A minibinder against a UPF0033 domain-containing protein

The target was a UPF0033 domain-containing protein from unclassified Desulfobacteraceae, or possibly one domain of it: MKRLEDAEKKSDRVLDLRGWSCPWCILKAKSLLLRMSKGQILEVLSTDPEAQINFPLILKKSKDRVIKVEQHKEYFHLFLLRG

The starting design was a helical minibinder of 69 residues: SPNEVRFLERSLRGLRRAIAAGDAAEIRRYAGIRPYLVRLFGEDSDSPAVLRLLERMRREVDRALRAMQ

A model of the two together, with the target as the first chain:
Amino acid sequence: MKRLEDAEKKSDRVLDLRGWSCPWCILKAKSLLLRMSKGQILEVLSTDPEAQINFPLILKKSKDRVIKVEQHKEYFHLFLLRG
Amino acid sequence: SPNEVRFLERSLRGLRRAIAAGDAAEIRRYAGIRPYLVRLFGEDSDSPAVLRLLERMRREVDRALRAMQ
């Protein structure tokens, strides 16, 4: 095999938004997504209890998507796909 | 949508907390993001609640900015 296979998704950027709330967390995430290439993954860490609801709302007018959410005891770990 | 209303209500409460605290930097951040929220939620909305919340936020930001200068 000539290259490292990246058969599973890997993060291209990580954005730590723990301690940030609506609307700032989603603005910062969207700003970074706009600078990313199609197909890249932005990982977001958020303590907003409504993160799972709010991130899809801000992405609704774009091809960007929330593709995975991991809920931890104290925060959410979201995976956003640049569309 | 109900989720959009809840999002805007939370945002407005955050603005009001910043005003009560006299946090000028935070108030200016709300002023900066407000046009984006109008574009995201207001341009396609037929919800009176969404439109009312966006207008309320505009008025409160404007008042707060005037009070700071």

The site combined a nonpolar surface, including target C22, P23, W24, I26, L27, I53, L57 and I58, with the acidic D48 and E50 and the basic K60 and K61. From the binder's first helix, F7 lay against target C22, P23, I26, N54 and L57, while binder R6 and R10 paired with the acids. From the second helix, E26, R29, Y30 and I33 gathered around target W24, and binder L40 and F41 reached the stretch from target L57 to K61. All structures and binding effects described here were computed, and none was measured in an experiment.

With L37F, in the second helix, predicted affinity rose. The leucine had made no lasting contact, whereas the larger ring reached target P23 and L27, probably covering nonpolar surface that had been left open. Binder L40 also gained a backbone hydrogen bond with target K60, and binder E43 a salt bridge with target K61. This design became the running best.

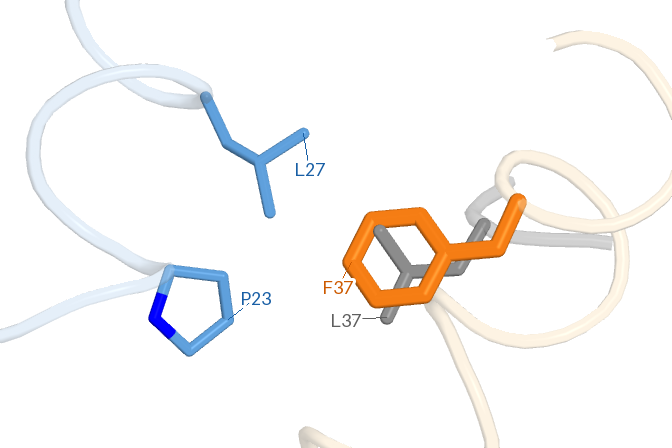
L37F beside target P23 and L27, with the old side chain in gray, the new one in orange and target residues in blue. Dashes in these pictures mark polar contacts in a single prediction; the text goes by what most predictions agree on, which may be fewer bonds.

The E4D/Y30N design ranked far worse. Binder E4 had paired with target K60, and binder Y30 had rested against target P23 and W24. The variant could not be placed reliably. Losing an aromatic ring beside proline and tryptophan was a plausible cause, although the shorter acid may have contributed.

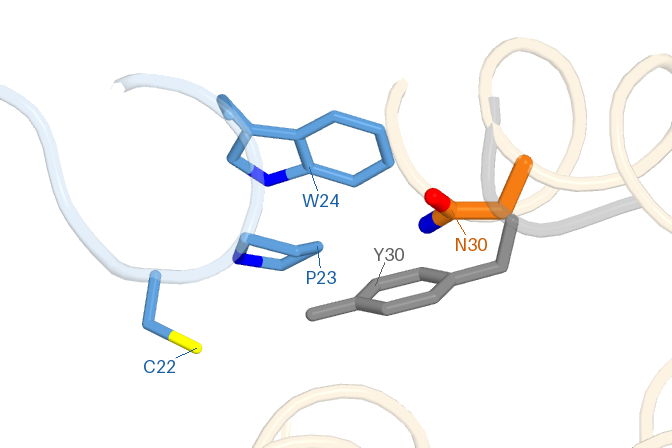
Y30N near target C22, P23 and W24, with the variant laid onto the earlier design's pose.

R29M/Y30F/D62E was predicted to impair binding severely. Binder R29 and Y30 had both touched target W24, while D62, in the binder's third helix, had no regular partner on the target. No dependable binding mode emerged, so the contacts could not show which substitution was responsible.

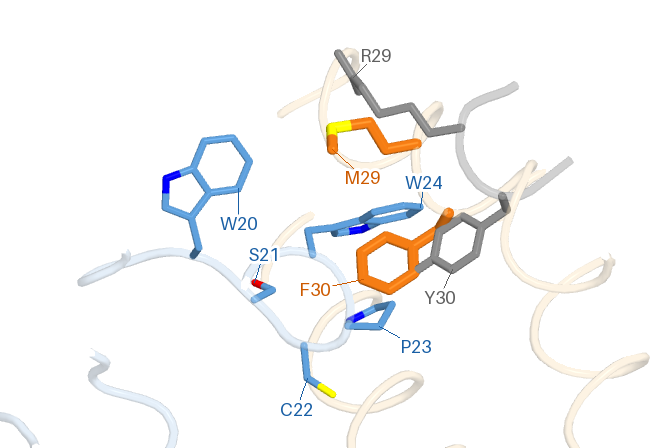
Y30F and R29M beside the target segment from W20 to W24.

Predicted affinity fell with R10F/E26V/I33F. Binder R10 had touched target C22 and formed salt bridges with D48 and E50, but phenylalanine only grazed E50. Valine gave up the glutamate's hydrogen bond to target W24, and binder F33 kept target W24 and L27 but lost P23. Trading matched polar groups for nonpolar ones probably explained part of the decline.

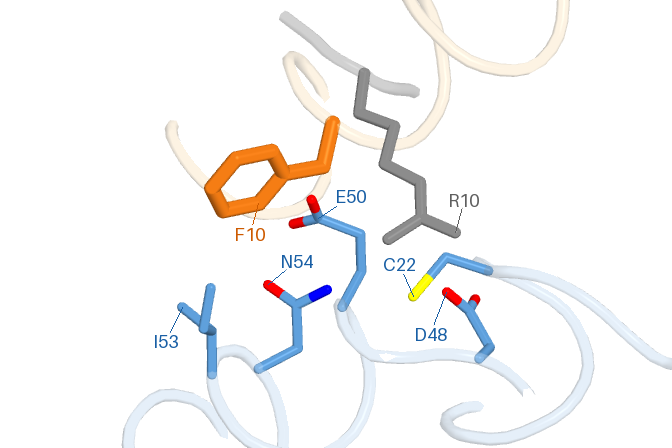
R10F among target C22, D48, E50, I53 and N54.

R10V/S11M/L40D gave a much poorer predicted binder, whose position on the target was uncertain. It removed the arginine that served target D48 and E50 and enlarged binder S11, which had only skimmed target C22 and P23. It also put a short, charged side chain where binder L40 had covered target I58, K60 and K61. Burying a carboxylate can be costly even near lysines, though that effect was not isolated.

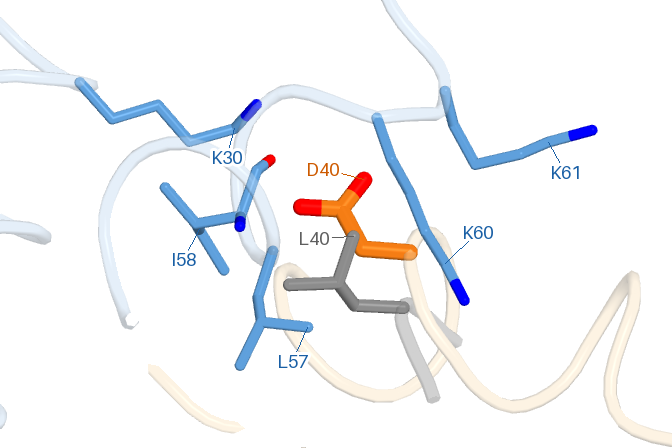
L40D with target K30, L57, I58, K60 and K61.

G14R, in the first helix, was inferior by the score. Unlike the glycine, the arginine reached the target, forming a hydrogen bond to the backbone of C22. However, binder R10 lost target C22, binder F37 lost target L27, and binder E43 no longer paired with target K61. The new bond apparently did not repay those losses.

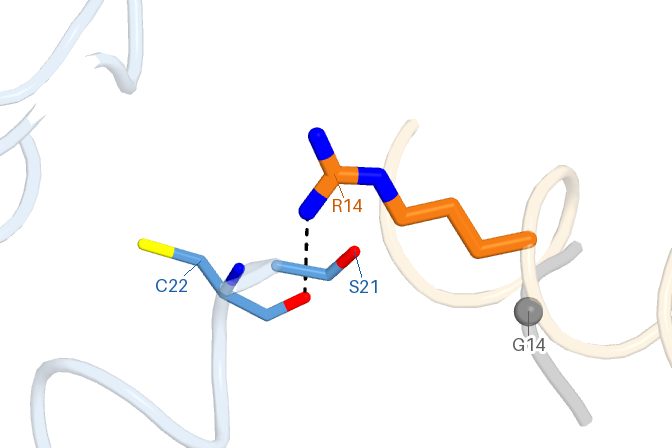
G14R next to target S21 and C22.

With S11R/E26F/I33K, predicted affinity fell sharply, and the modelled complex was unreliable. Binder I33 had lain against target P23, W24 and L27, a nonpolar setting likely to disfavor lysine. Crowding at binder position 11, or removal of the glutamate that bonded to target W24, could also have mattered.

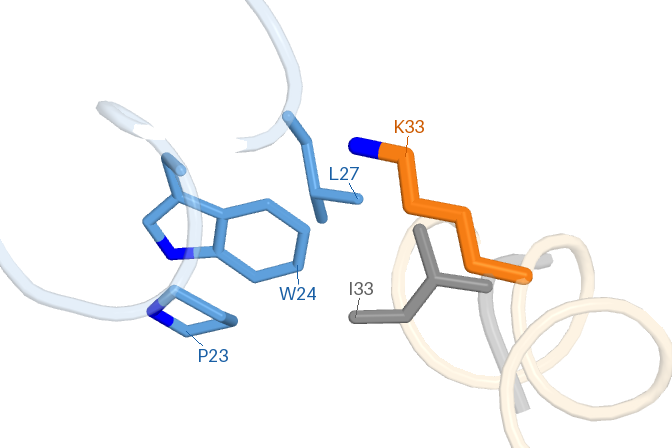
I33K by target P23, W24 and L27, with the variant superimposed on the earlier design's pose.

The F7Y/R10Q design ranked worse. Tyrosine retained target C22, P23 and N54 but lost I26 and L57, suggesting that a hydroxyl suited this aliphatic patch poorly. Neutral glutamine only brushed target E50 and could not replace the arginine's salt bridges. Binder I33 and F37 also lost touch with target W24 and L27, respectively. Either substitution might have accounted for the result.

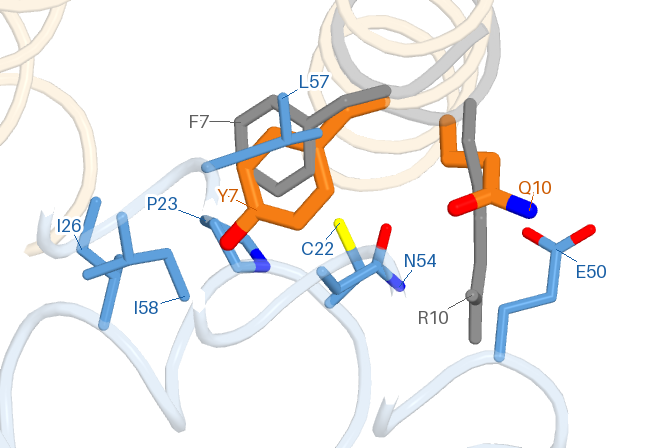
F7Y and R10Q with target residues including C22, P23, I26, E50, N54 and L57.

E4I left predicted affinity about the same. The salt bridge to target K60 gave way to a faint contact with I58, and the binder shifted. Its F7 gained target L27 and I58 while losing L57, and its N3 exchanged target I53 for a hydrogen bond to the L57 backbone. Gains and losses may have balanced, and the substitution was not kept.

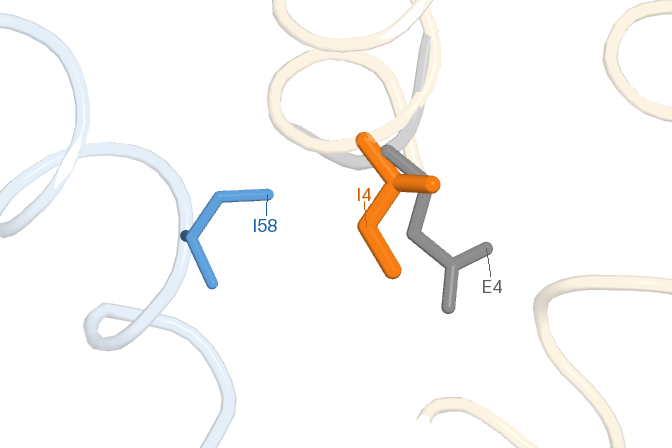
E4I near target I58, with the old binder laid onto the new pose.

F37L/E43H was a poorer predicted binder than the running best. Restoring leucine gave up the contacts with target P23 and L27, and histidine did not replace the salt bridge to target K61. Binder R39 and L40 also lost their backbone hydrogen bonds with the target. The result agreed with the earlier benefit of F37, although E43H may have shared in the loss.

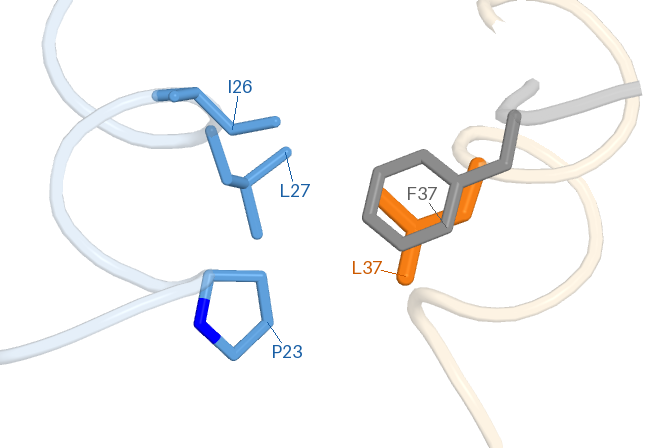
F37L facing target P23, I26 and L27.

N3H/R63E was far inferior by the score, and no trustworthy arrangement of the complex was found. Binder N3 had sat against target I53 and L57, where histidine may have fitted badly. Binder R63 had made no persistent contact, so any effect of this charge reversal in the third helix was presumably indirect.

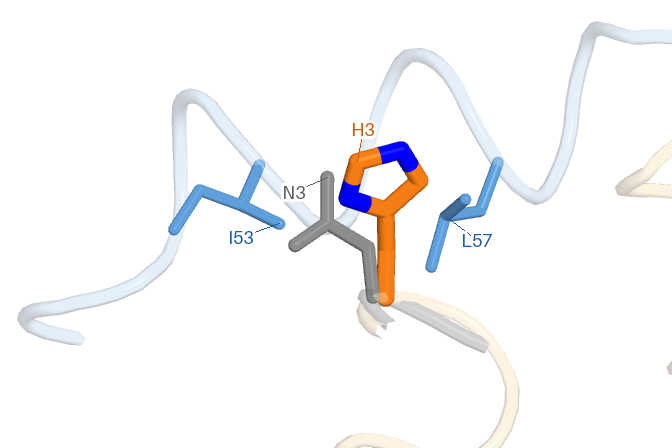
N3H beside target I53 and L57, with the variant placed on the earlier design's pose.

Y36F was predicted to impair binding. This second-helix tyrosine had leaned on target L27 and I58, but phenylalanine held neither. The binder moved, separating its N3 from target I53, its E4 from target K60 and its F7 from target C22. The hydroxyl had no identified hydrogen-bond partner on the target, so the contacts did not explain why its removal mattered.

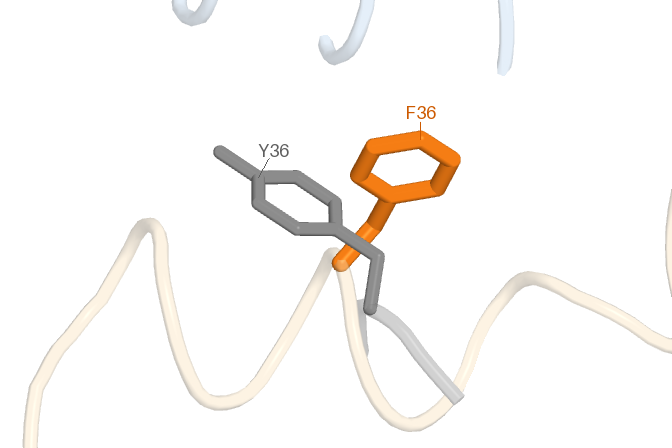
Y36F, with the old binder laid onto the new pose and no target residue close enough to be drawn.

Predicted affinity fell with E4Y/I33V. Tyrosine traded the salt bridge with target K60 for contacts with I58 and K61, while the smaller valine kept target W24 but lost P23 and L27. The binder shifted, and its F7 left target C22 and L57. Since E4I had given up the same salt bridge at no evident cost, the shorter side chain at position 33 or the bulk of Y4 seemed a likelier cause.

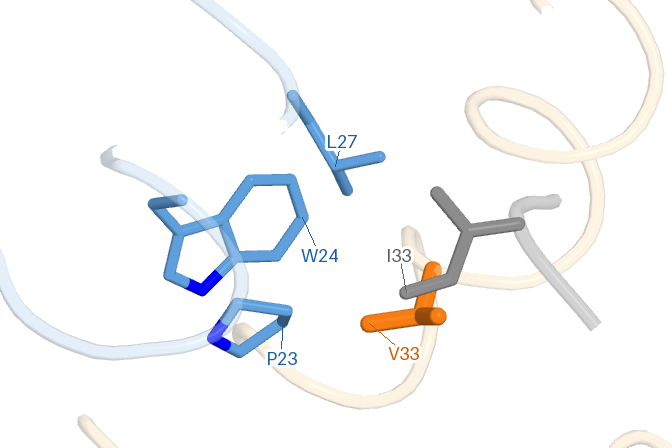
I33V alongside target P23, W24 and L27.

The R39N design ranked about level with the running best. Arginine and asparagine both made a backbone hydrogen bond with target K61, which suggested that this second-helix contact needed neither length nor positive charge. The running best still carried only L37F.

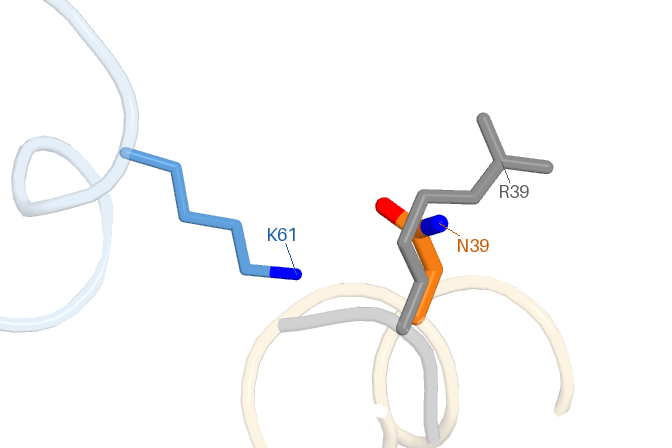
R39N next to target K61.

Y30F/R34T was predicted to improve binding, and both substitutions were carried forward. Phenylalanine preserved the contacts with target P23 and W24, and binder S11 now settled against target P23. Neither arginine nor threonine at binder position 34 engaged the target, and the gain could not be assigned to either substitution. The hydroxyl appeared dispensable here, so the earlier decline with R29M/Y30F/D62E probably arose from the other substitutions or from the combination.

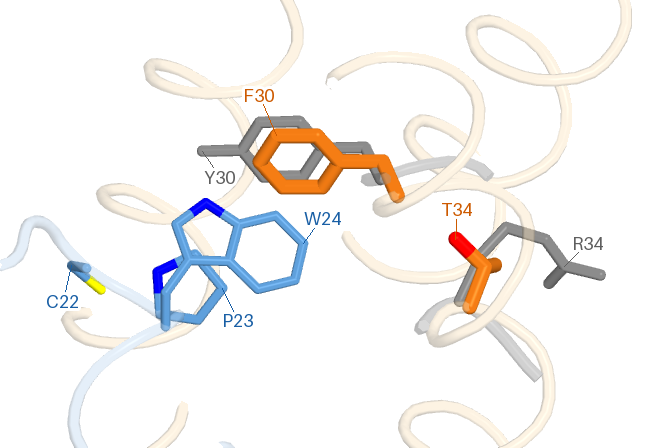
Y30F and R34T with target C22, P23 and W24.

P2V/V38I/A49E made no clear difference to predicted binding and was not retained. These positions, one in each binder helix, had no sustained contact with the target before or after substitution, consistent with the neutral result.

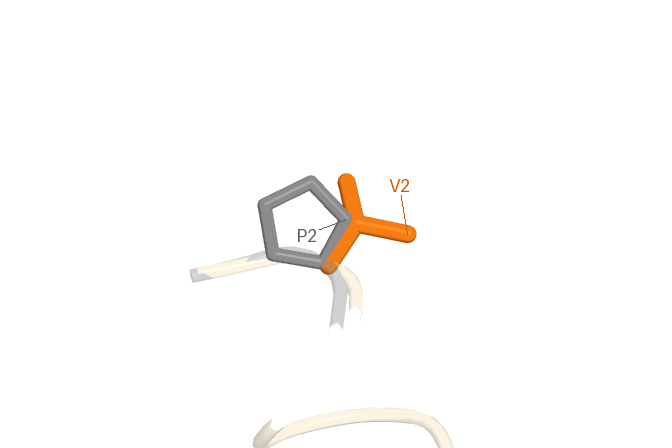
P2V, with no target residue near enough to be drawn.

A25R/I27V/L40H ranked better and became the running best. Histidine kept the leucine's contacts with target I58, K60 and K61, added a hydrogen bond to the backbone of target L57, and made a backbone hydrogen bond with K61 in place of K60. Binder D44 lost its salt bridge to target K61, and binder positions 25 and 27 stayed out of steady contact. A ring able both to pack and to hydrogen-bond was the most direct explanation, although L40H was not tested alone.

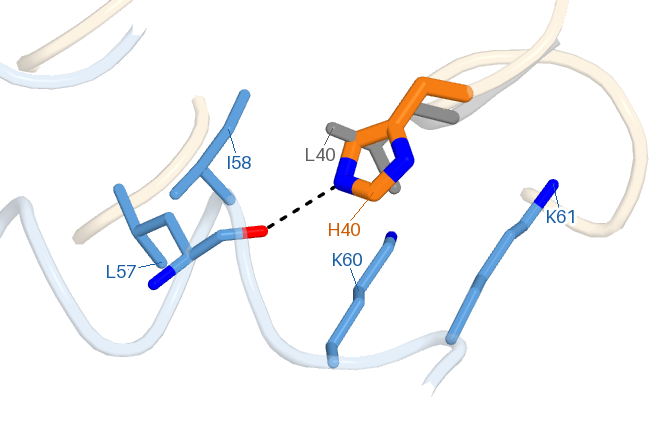
L40H among target L57, I58, K60 and K61.

The best design overall carried A25R/I27V/Y30F/R34T/L37F/L40H, ranked far better than the start and had a confidently predicted interface: SPNEVRFLERSLRGLRRAIAAGDAREVRRFAGITPYFVRHFGEDSDSPAVLRLLERMRREVDRALRAMQ

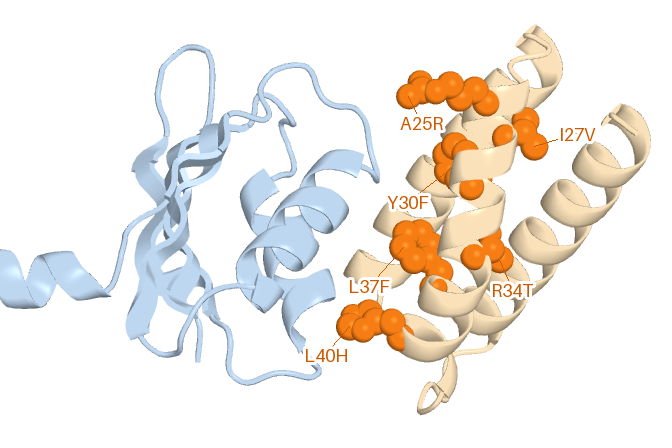
The final complex, with the target in pale blue, the binder in pale orange and side chains that differ from the start as orange spheres.

The predictions favored a binder that covered the target's nonpolar surface with large, mostly aromatic side chains. Binder F7 spanned target C22, P23, I26, N54 and L57, while binder F30, I33 and F37 shared the patch formed by target P23, W24 and L27. Single substitutions gave the clearest evidence, supporting phenylalanine over leucine at binder position 37 and tyrosine over phenylalanine at 36. At binder position 40, the favored design offered a histidine that combined packing with a bond to the target backbone.

Around this core, the favored designs kept matched polar partners: binder R6 and R10 for the target's acidic patch, binder E26 and R29 for target W24, and binder E43 for target K61. Binder positions 4 and 39 tolerated isoleucine and asparagine, respectively. The predictions argued against arginine at binder position 14. Less certainly, because these changes came in combinations, they also argued against replacing binder N3, adding a hydroxyl at 7, removing the charge at 10 or 26, enlarging 11, losing the ring at 30, replacing the isoleucine at 33, or placing an acid at 40.